# Fitting a helical minibinder to the loops of an enamine/imine deaminase

A loop rich in proline, glycine and alanine offers a binder few large side chains to grip, only shallow nonpolar patches and backbone groups that need well-aimed hydrogen bonds. Such a loop, with a second loop and a charged helix nearby, forms this site on the enamine/imine deaminase of Mycolicibacterium neoaurum.

Target sequence: MTTVNPAAIAPPMGAFSHVAILPHTSTAAYISGQIGADVTGELVSENCYEQTLQAFANIEAIVSHLDVDPSAIVKLLTLVVGTDGFTEFARARDEVFRRWYPTGRYPAHSAATVSELAAPGLKVEIEAVVALPR

Starting binder, 75 residues: SYFDDPEAMAEPFSTHIKAAIQQHKEGERSLDELILYLQNYLSLTKKFYKKQNSEAYKKLIKTLEKLIAKYKAQQ

Every structure and binding outcome here is computed, and none is measured. Each variant is compared with the parent sequence, meaning the best design so far.

## Y2R/F13Y

The binder's Tyr2 rests against the target's Phe86, Ala90 and Arg93, hydrogen bonding to the arginine, while its Phe13 touches target Met13. In the prediction, the Y2R/F13Y variant may well bind less tightly than the parent sequence.

Tyr13 keeps the methionine contact, but Arg2 only grazes target Thr83. Losing the ring against the target helix is a plausible cause, though the edits are not tested separately.

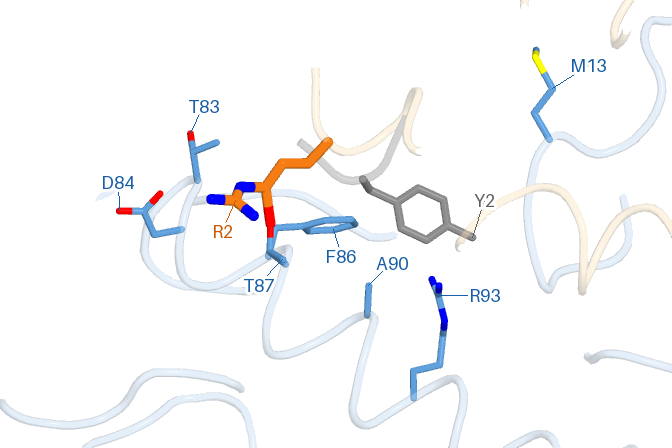
Y2R near target Phe86, Ala90 and Arg93, with the old side chain gray, the new one orange and target residues blue. The close-ups each come from a single predicted structure, whose polar contacts are dashed; a bond that most other predictions lack is treated as absent in the text.

## E28W/N40I

The binder's Glu28 skims target Arg105, and its Asn40 hydrogen bonds to the backbone of target Ala7 and touches Pro11. Predicted affinity following E28W/N40I decreases sharply.

No reliable bound arrangement emerges, so the new contacts are unknown. Isoleucine cannot reproduce the amide's hydrogen bond, but the bulky tryptophan may also contribute.

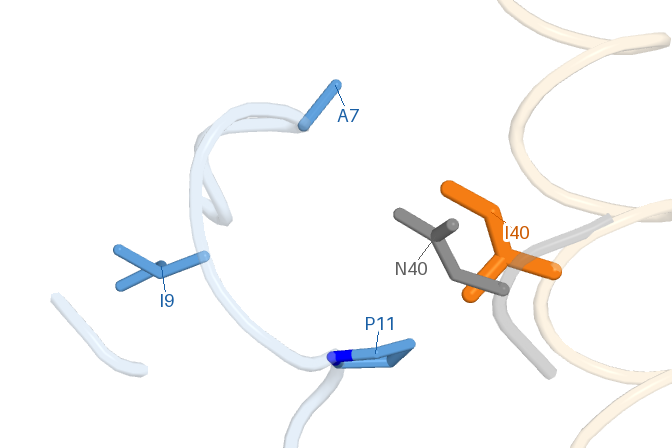
N40I beside target Ala7, Ile9 and Pro11.

## A19H/E33D

The binder's Ala19 sits against target Gly104, and its Glu33 brushes target Pro6 and Ala7. The likely effect of A19H/E33D, as modelled, is that binding gets stronger.

His19 reaches both Gly104 and Arg105 of the target, while Asp33 only skims Ala7. The ring's wider coverage may explain the gain, which comes despite binder Glu26 losing its salt bridge to Arg105. Both edits enter the parent sequence.

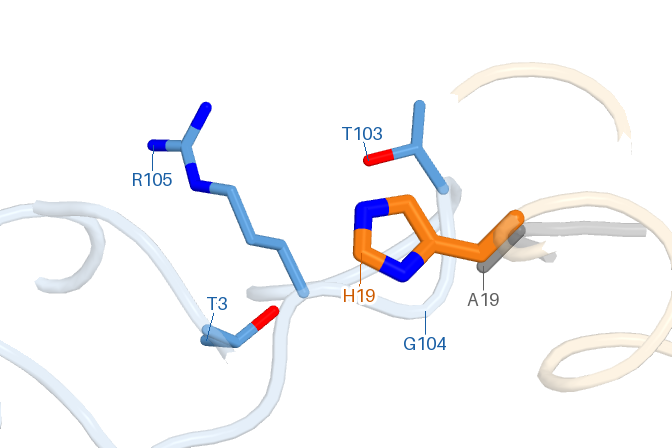
A19H beside target Thr103, Gly104 and Arg105.

## P6A/Q22M

Neither Pro6 nor Gln22, both in the binder's first helix, has a lasting contact with the target. With P6A/Q22M, the predicted hold is neither tighter nor looser.

The replacements also stay clear of the target, which probably explains why they matter so little. The parent sequence stays.

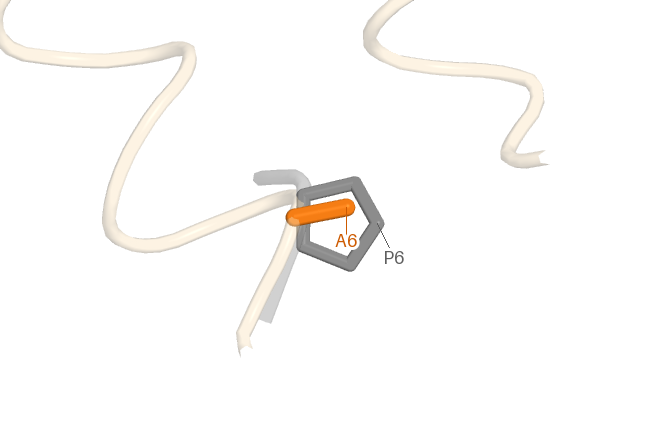
P6A, with no target residue close enough to be drawn.

## E11D/Y41E

The binder's Glu11 forms a salt bridge with target Arg98. Its Tyr41 lies against target Pro11 and hydrogen bonds to the backbone of target Pro12. After E11D/Y41E, the binder is expected to bind far more loosely.

The model settles on no dependable placement. Aspartate keeps the charge but shortens the reach, while glutamate puts a charge where a ring covered proline. Either could be costly.

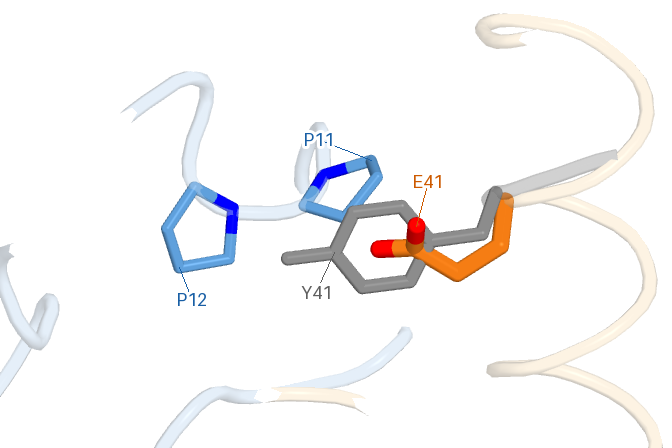
Y41E near target Pro11 and Pro12, with the variant laid onto the earlier design's pose.

## P12Q/H16N

The binder's Pro12 touches target Gly14 and Ala15. Its His16 contacts target Pro12 and Tyr106 and hydrogen bonds to the backbone of Gly14 and Phe16. Bearing P12Q/H16N, the binder is predicted to bind with about unchanged strength.

Gln12 keeps the proline's contacts and adds a hydrogen bond to target Tyr106, while Asn16 bonds to the backbone of target Pro12 and Gly14. Binder Gln23 gains a hydrogen bond to target Thr3, but Tyr2 loses its links to Ala90 and Arg93, and Glu11 its salt bridge. Gains and losses may cancel, and neither edit is kept.

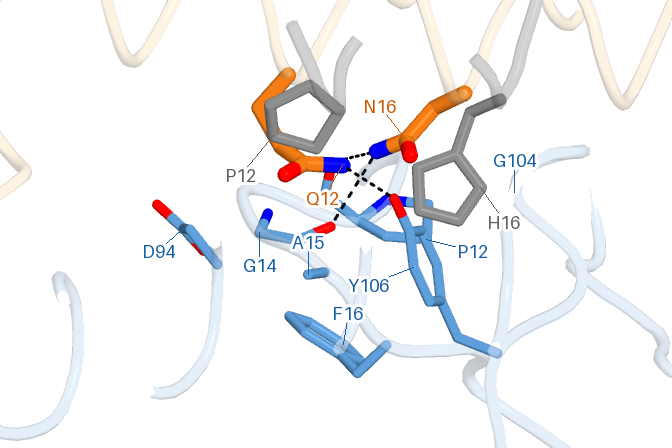
P12Q and H16N among target Pro12, Gly14, Ala15, Phe16 and Tyr106.

## S1K/F13L

The binder's Ser1 lightly touches target Thr87, and its Phe13 meets target Met13. The S1K/F13L variant may well bind less tightly than the parent sequence, according to the model.

Lys1 finds no steady partner, and Leu13 still reaches the methionine. The contacts explain little here, although an aromatic face may suit the sulfur-containing side chain better than leucine does.

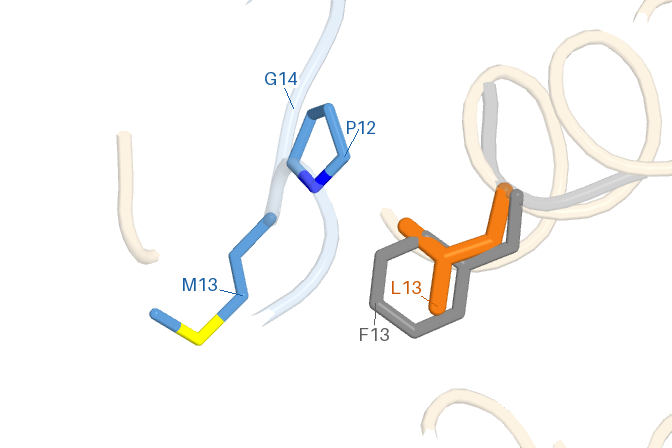
F13L beside target Pro12, Met13 and Gly14.

## Q23E/Y37P

The binder's Gln23 hydrogen bonds to the backbone of target Thr3, and its Tyr37 spans target Asn5, Ala7, Pro11 and Pro12. Computed affinity following Q23E/Y37P falls steeply.

Neither replacement keeps a stable contact. Binder Arg29 and Asn40 lose their backbone hydrogen bonds, and Glu11 lies near the like-charged target Asp94, though binder Thr15 gains contact with Tyr106. Proline removes a broad ring and probably distorts the second helix, while glutamate lacks glutamine's hydrogen bond donor.

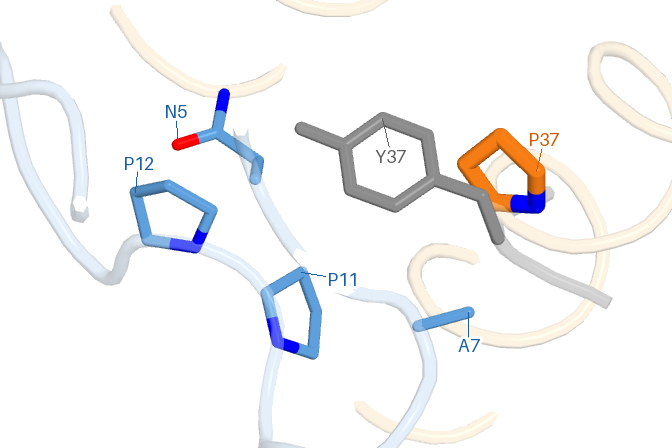
Y37P beside target Asn5, Ala7, Pro11 and Pro12.

## E11K/Y41N

These edits replace binder Glu11, the partner of target Arg98, and binder Tyr41, which meets target Pro11 and Pro12. The predicted effect of E11K/Y41N is that binding gets much weaker.

No trustworthy complex results. Lysine would face a like charge, and asparagine probably lacks the tyrosine's reach and surface, but their separate costs are unknown.

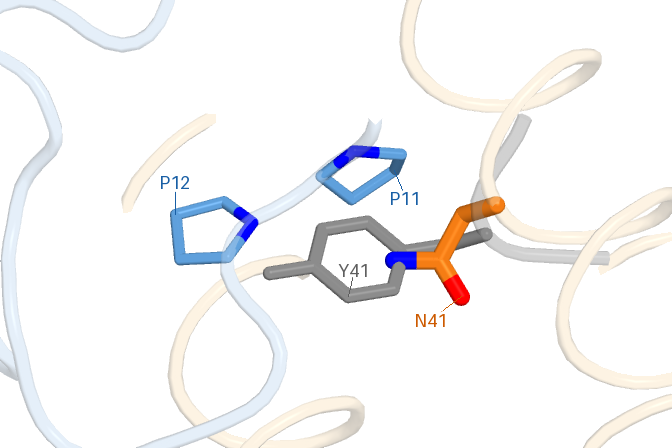
Y41N near target Pro11 and Pro12.

## P12Q/Q22M

The binder's Pro12 lies against target Gly14 and Ala15, whereas its Gln22 has no regular partner. The modelled hold on the target with P12Q/Q22M is about the same.

Gln12 touches Gly14 and this time hydrogen bonds to target Asp94, while Met22 stays out of contact. The new bond may merely offset the lost Ala15 contact. The parent sequence is unchanged.

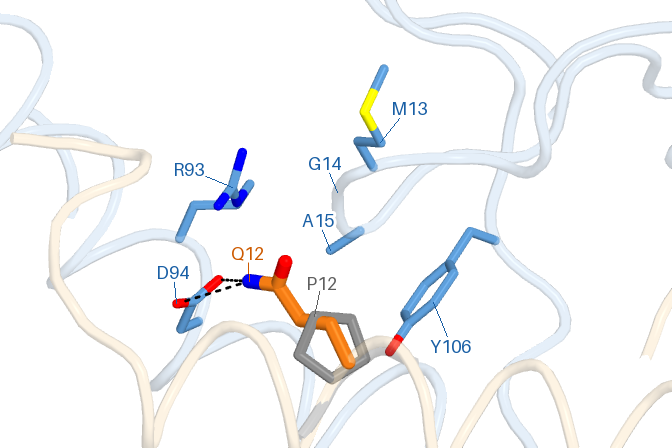
P12Q among target Gly14, Ala15, Asp94 and Tyr106.

## F13L/Q23F

The binder's Phe13 contacts target Met13, and its Gln23 bonds to the backbone of target Thr3. After F13L/Q23F, the binder likely binds much more loosely in the prediction.

Leu13 retains the methionine, Phe23 leans on target Arg105, and binder Thr15 gains contact with Tyr106, but the Thr3 bond is gone. The drop exceeds that of S1K/F13L, which suggests an added cost from losing the glutamine.

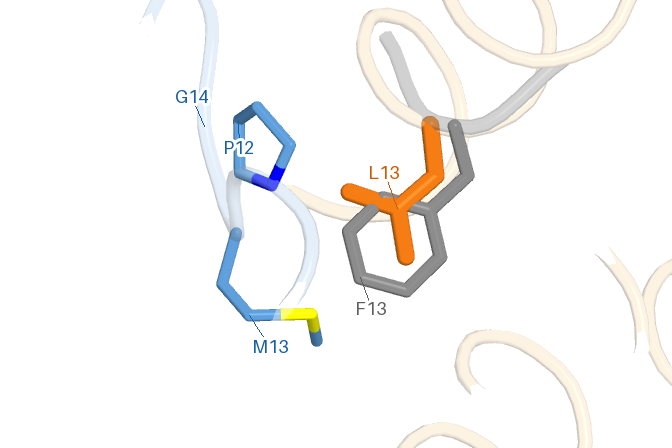
F13L next to target Met13 and Gly14.

## P12Q/T15I

The binder's Pro12 contacts target Gly14 and Ala15. In this parent sequence, its Thr15 only brushes target Pro102, Thr103, Gly104 and Tyr106. Bearing P12Q/T15I, the binder is predicted to bind more strongly.

Ile15 settles against Tyr106, and Gln12 touches and hydrogen bonds to that tyrosine while keeping Gly14 and Ala15. Binder Tyr2 gains a hydrogen bond to target Asp94. Because the other P12Q variants were neutral, isoleucine's larger nonpolar surface may be what helps, alone or together with the glutamine. Both edits are carried forward.

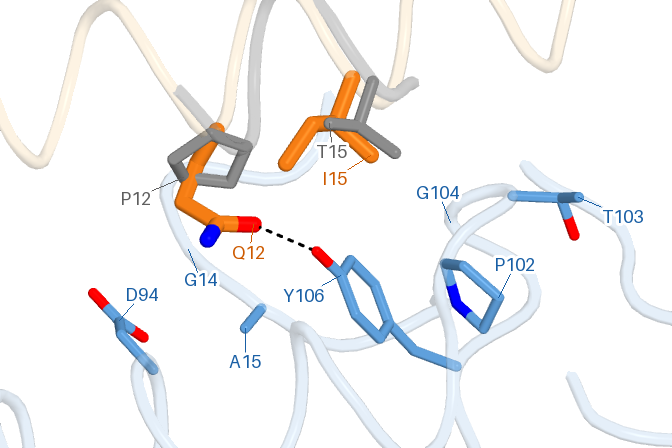
P12Q and T15I around target Gly14, Ala15, Gly104 and Tyr106.

## M9L/I15V

The binder's Met9 lies against target Met13, and its Ile15 against target Tyr106. The M9L/I15V variant may well bind less tightly than the new parent sequence, by prediction.

Leu9 only grazes the methionine, Val15 still meets Tyr106, and binder Tyr2 loses its bond to Asp94. Both replacements have less reach, so either may fit less snugly.

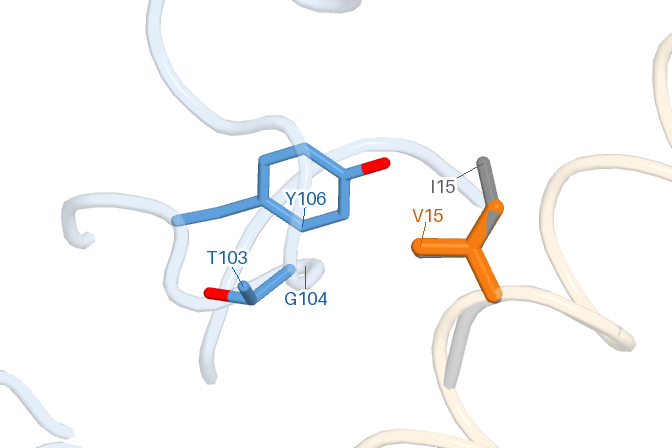
I15V beside target Thr103, Gly104 and Tyr106.

## F3W/L44Q

The binder's Phe3 skims target Met13, and its Leu44 touches target Pro11 and Met13. Predicted affinity following F3W/L44Q is roughly maintained.

Trp3 makes fuller contact with Met13, and Gln44 retains both of the leucine's partners. Both positions may be tolerant, or a gain from the larger ring may mask a cost from the polar amide. Neither edit is adopted.

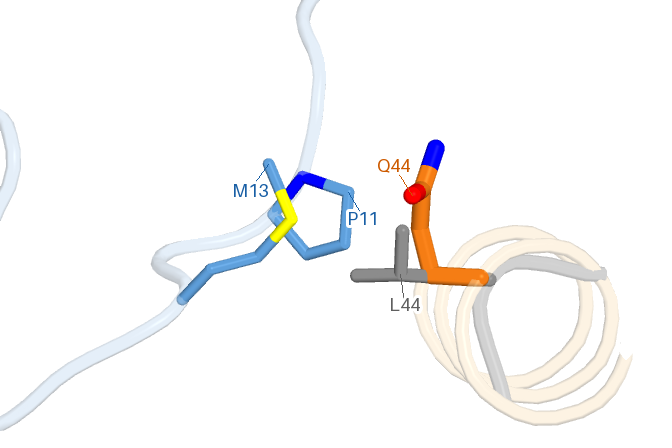
L44Q beside target Pro11 and Met13.

## D33I/Y41V

The binder's Asp33 brushes target Ala7, while its Tyr41 covers target Pro11 and bonds to the backbone of target Pro12. The expected effect of D33I/Y41V is that binding gets far weaker.

Ile33 remains marginal, and Val41 touches Pro11 but cannot make the hydrogen bond. Binder Tyr37 loses target Asn5 and Ala7, and Tyr2 loses Ala90. Every variant replacing Tyr41 fares much worse, suggesting that its ring and hydroxyl help seat the helix, although each carries another edit.

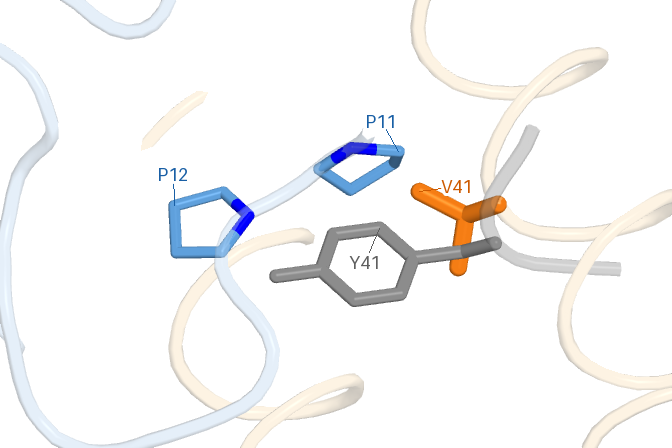
Y41V beside target Pro11 and Pro12.

## M9V/N40L

The binder's Met9 contacts target Met13, and its Asn40 touches target Pro11 and bonds to the backbone of Ala7. With M9V/N40L, the computed hold on the target is looser.

Val9 falls out of contact, and Leu40 touches Ala7 and Pro11 without the hydrogen bond. Binder Tyr2 picks up target Gly14 but loses its Asp94 bond, Glu11 loses its salt bridge, and His16 its bond to Phe16. Shorter reach and the missing amide could both unsettle the interface.

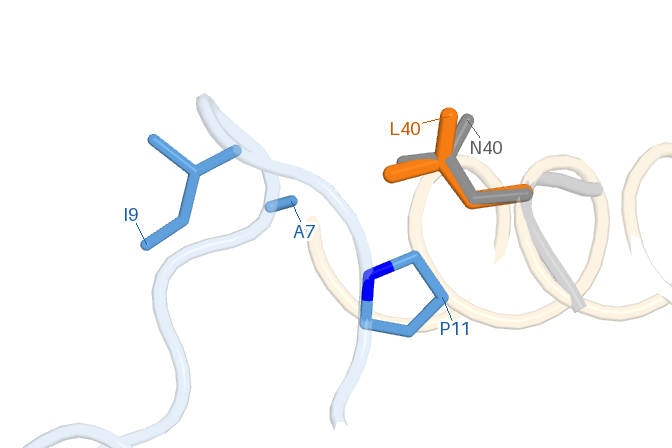
N40L beside target Ala7, Ile9 and Pro11.

## What this target wants from a binder

The best design overall carries P12Q/T15I/A19H/E33D. It is predicted to bind far better than the start, with a confidently modelled interface.

Final sequence: SYFDDPEAMAEQFSIHIKHAIQQHKEGERSLDDLILYLQNYLSLTKKFYKKQNSEAYKKLIKTLEKLIAKYKAQQ

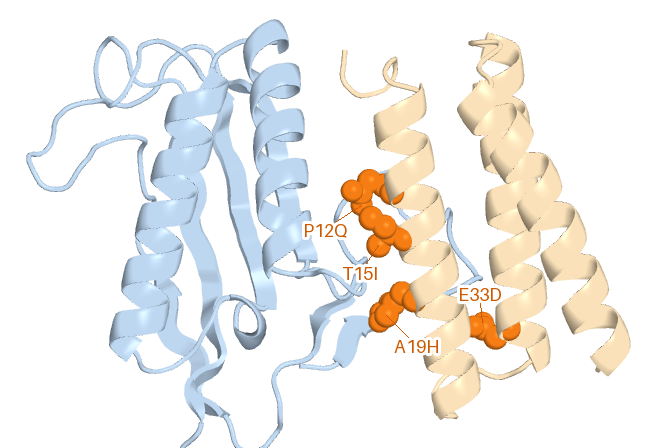
The whole final complex, with the target pale blue, the binder pale orange and side chains that differ from the start as orange spheres.

Since the edits come in pairs, preferences at single positions are inferences. Along the target's proline-rich loop, the predictions favor binder Tyr37 and Tyr41 over the prolines, with Met9 and Phe13 against target Met13. They also favor side chains that hydrogen bond to the target backbone: binder Gln23 to Thr3, Asn40 to Ala7, Tyr41 to Pro12, and His16 to Gly14 and Phe16, although a variant with Asn16 holds level.

At the target's Gly104 to Tyr106 loop, the favored combination is a polar Gln12, a nonpolar Ile15 and the ring of His19 on the binder. Against the target helix, it is binder Tyr2 near Ala90, Arg93 and Asp94, with acidic Glu11 facing Arg98. Binder positions 6 and 22 appear tolerant, as may 3 and 44.

The predictions argue against replacing the interface tyrosines, putting proline at binder position 37, shortening Met9, or shortening or reversing the charge of Glu11. They also disfavor trading the backbone-binding amides of Gln23 and Asn40 for nonpolar side chains, even when the replacement still touches the target.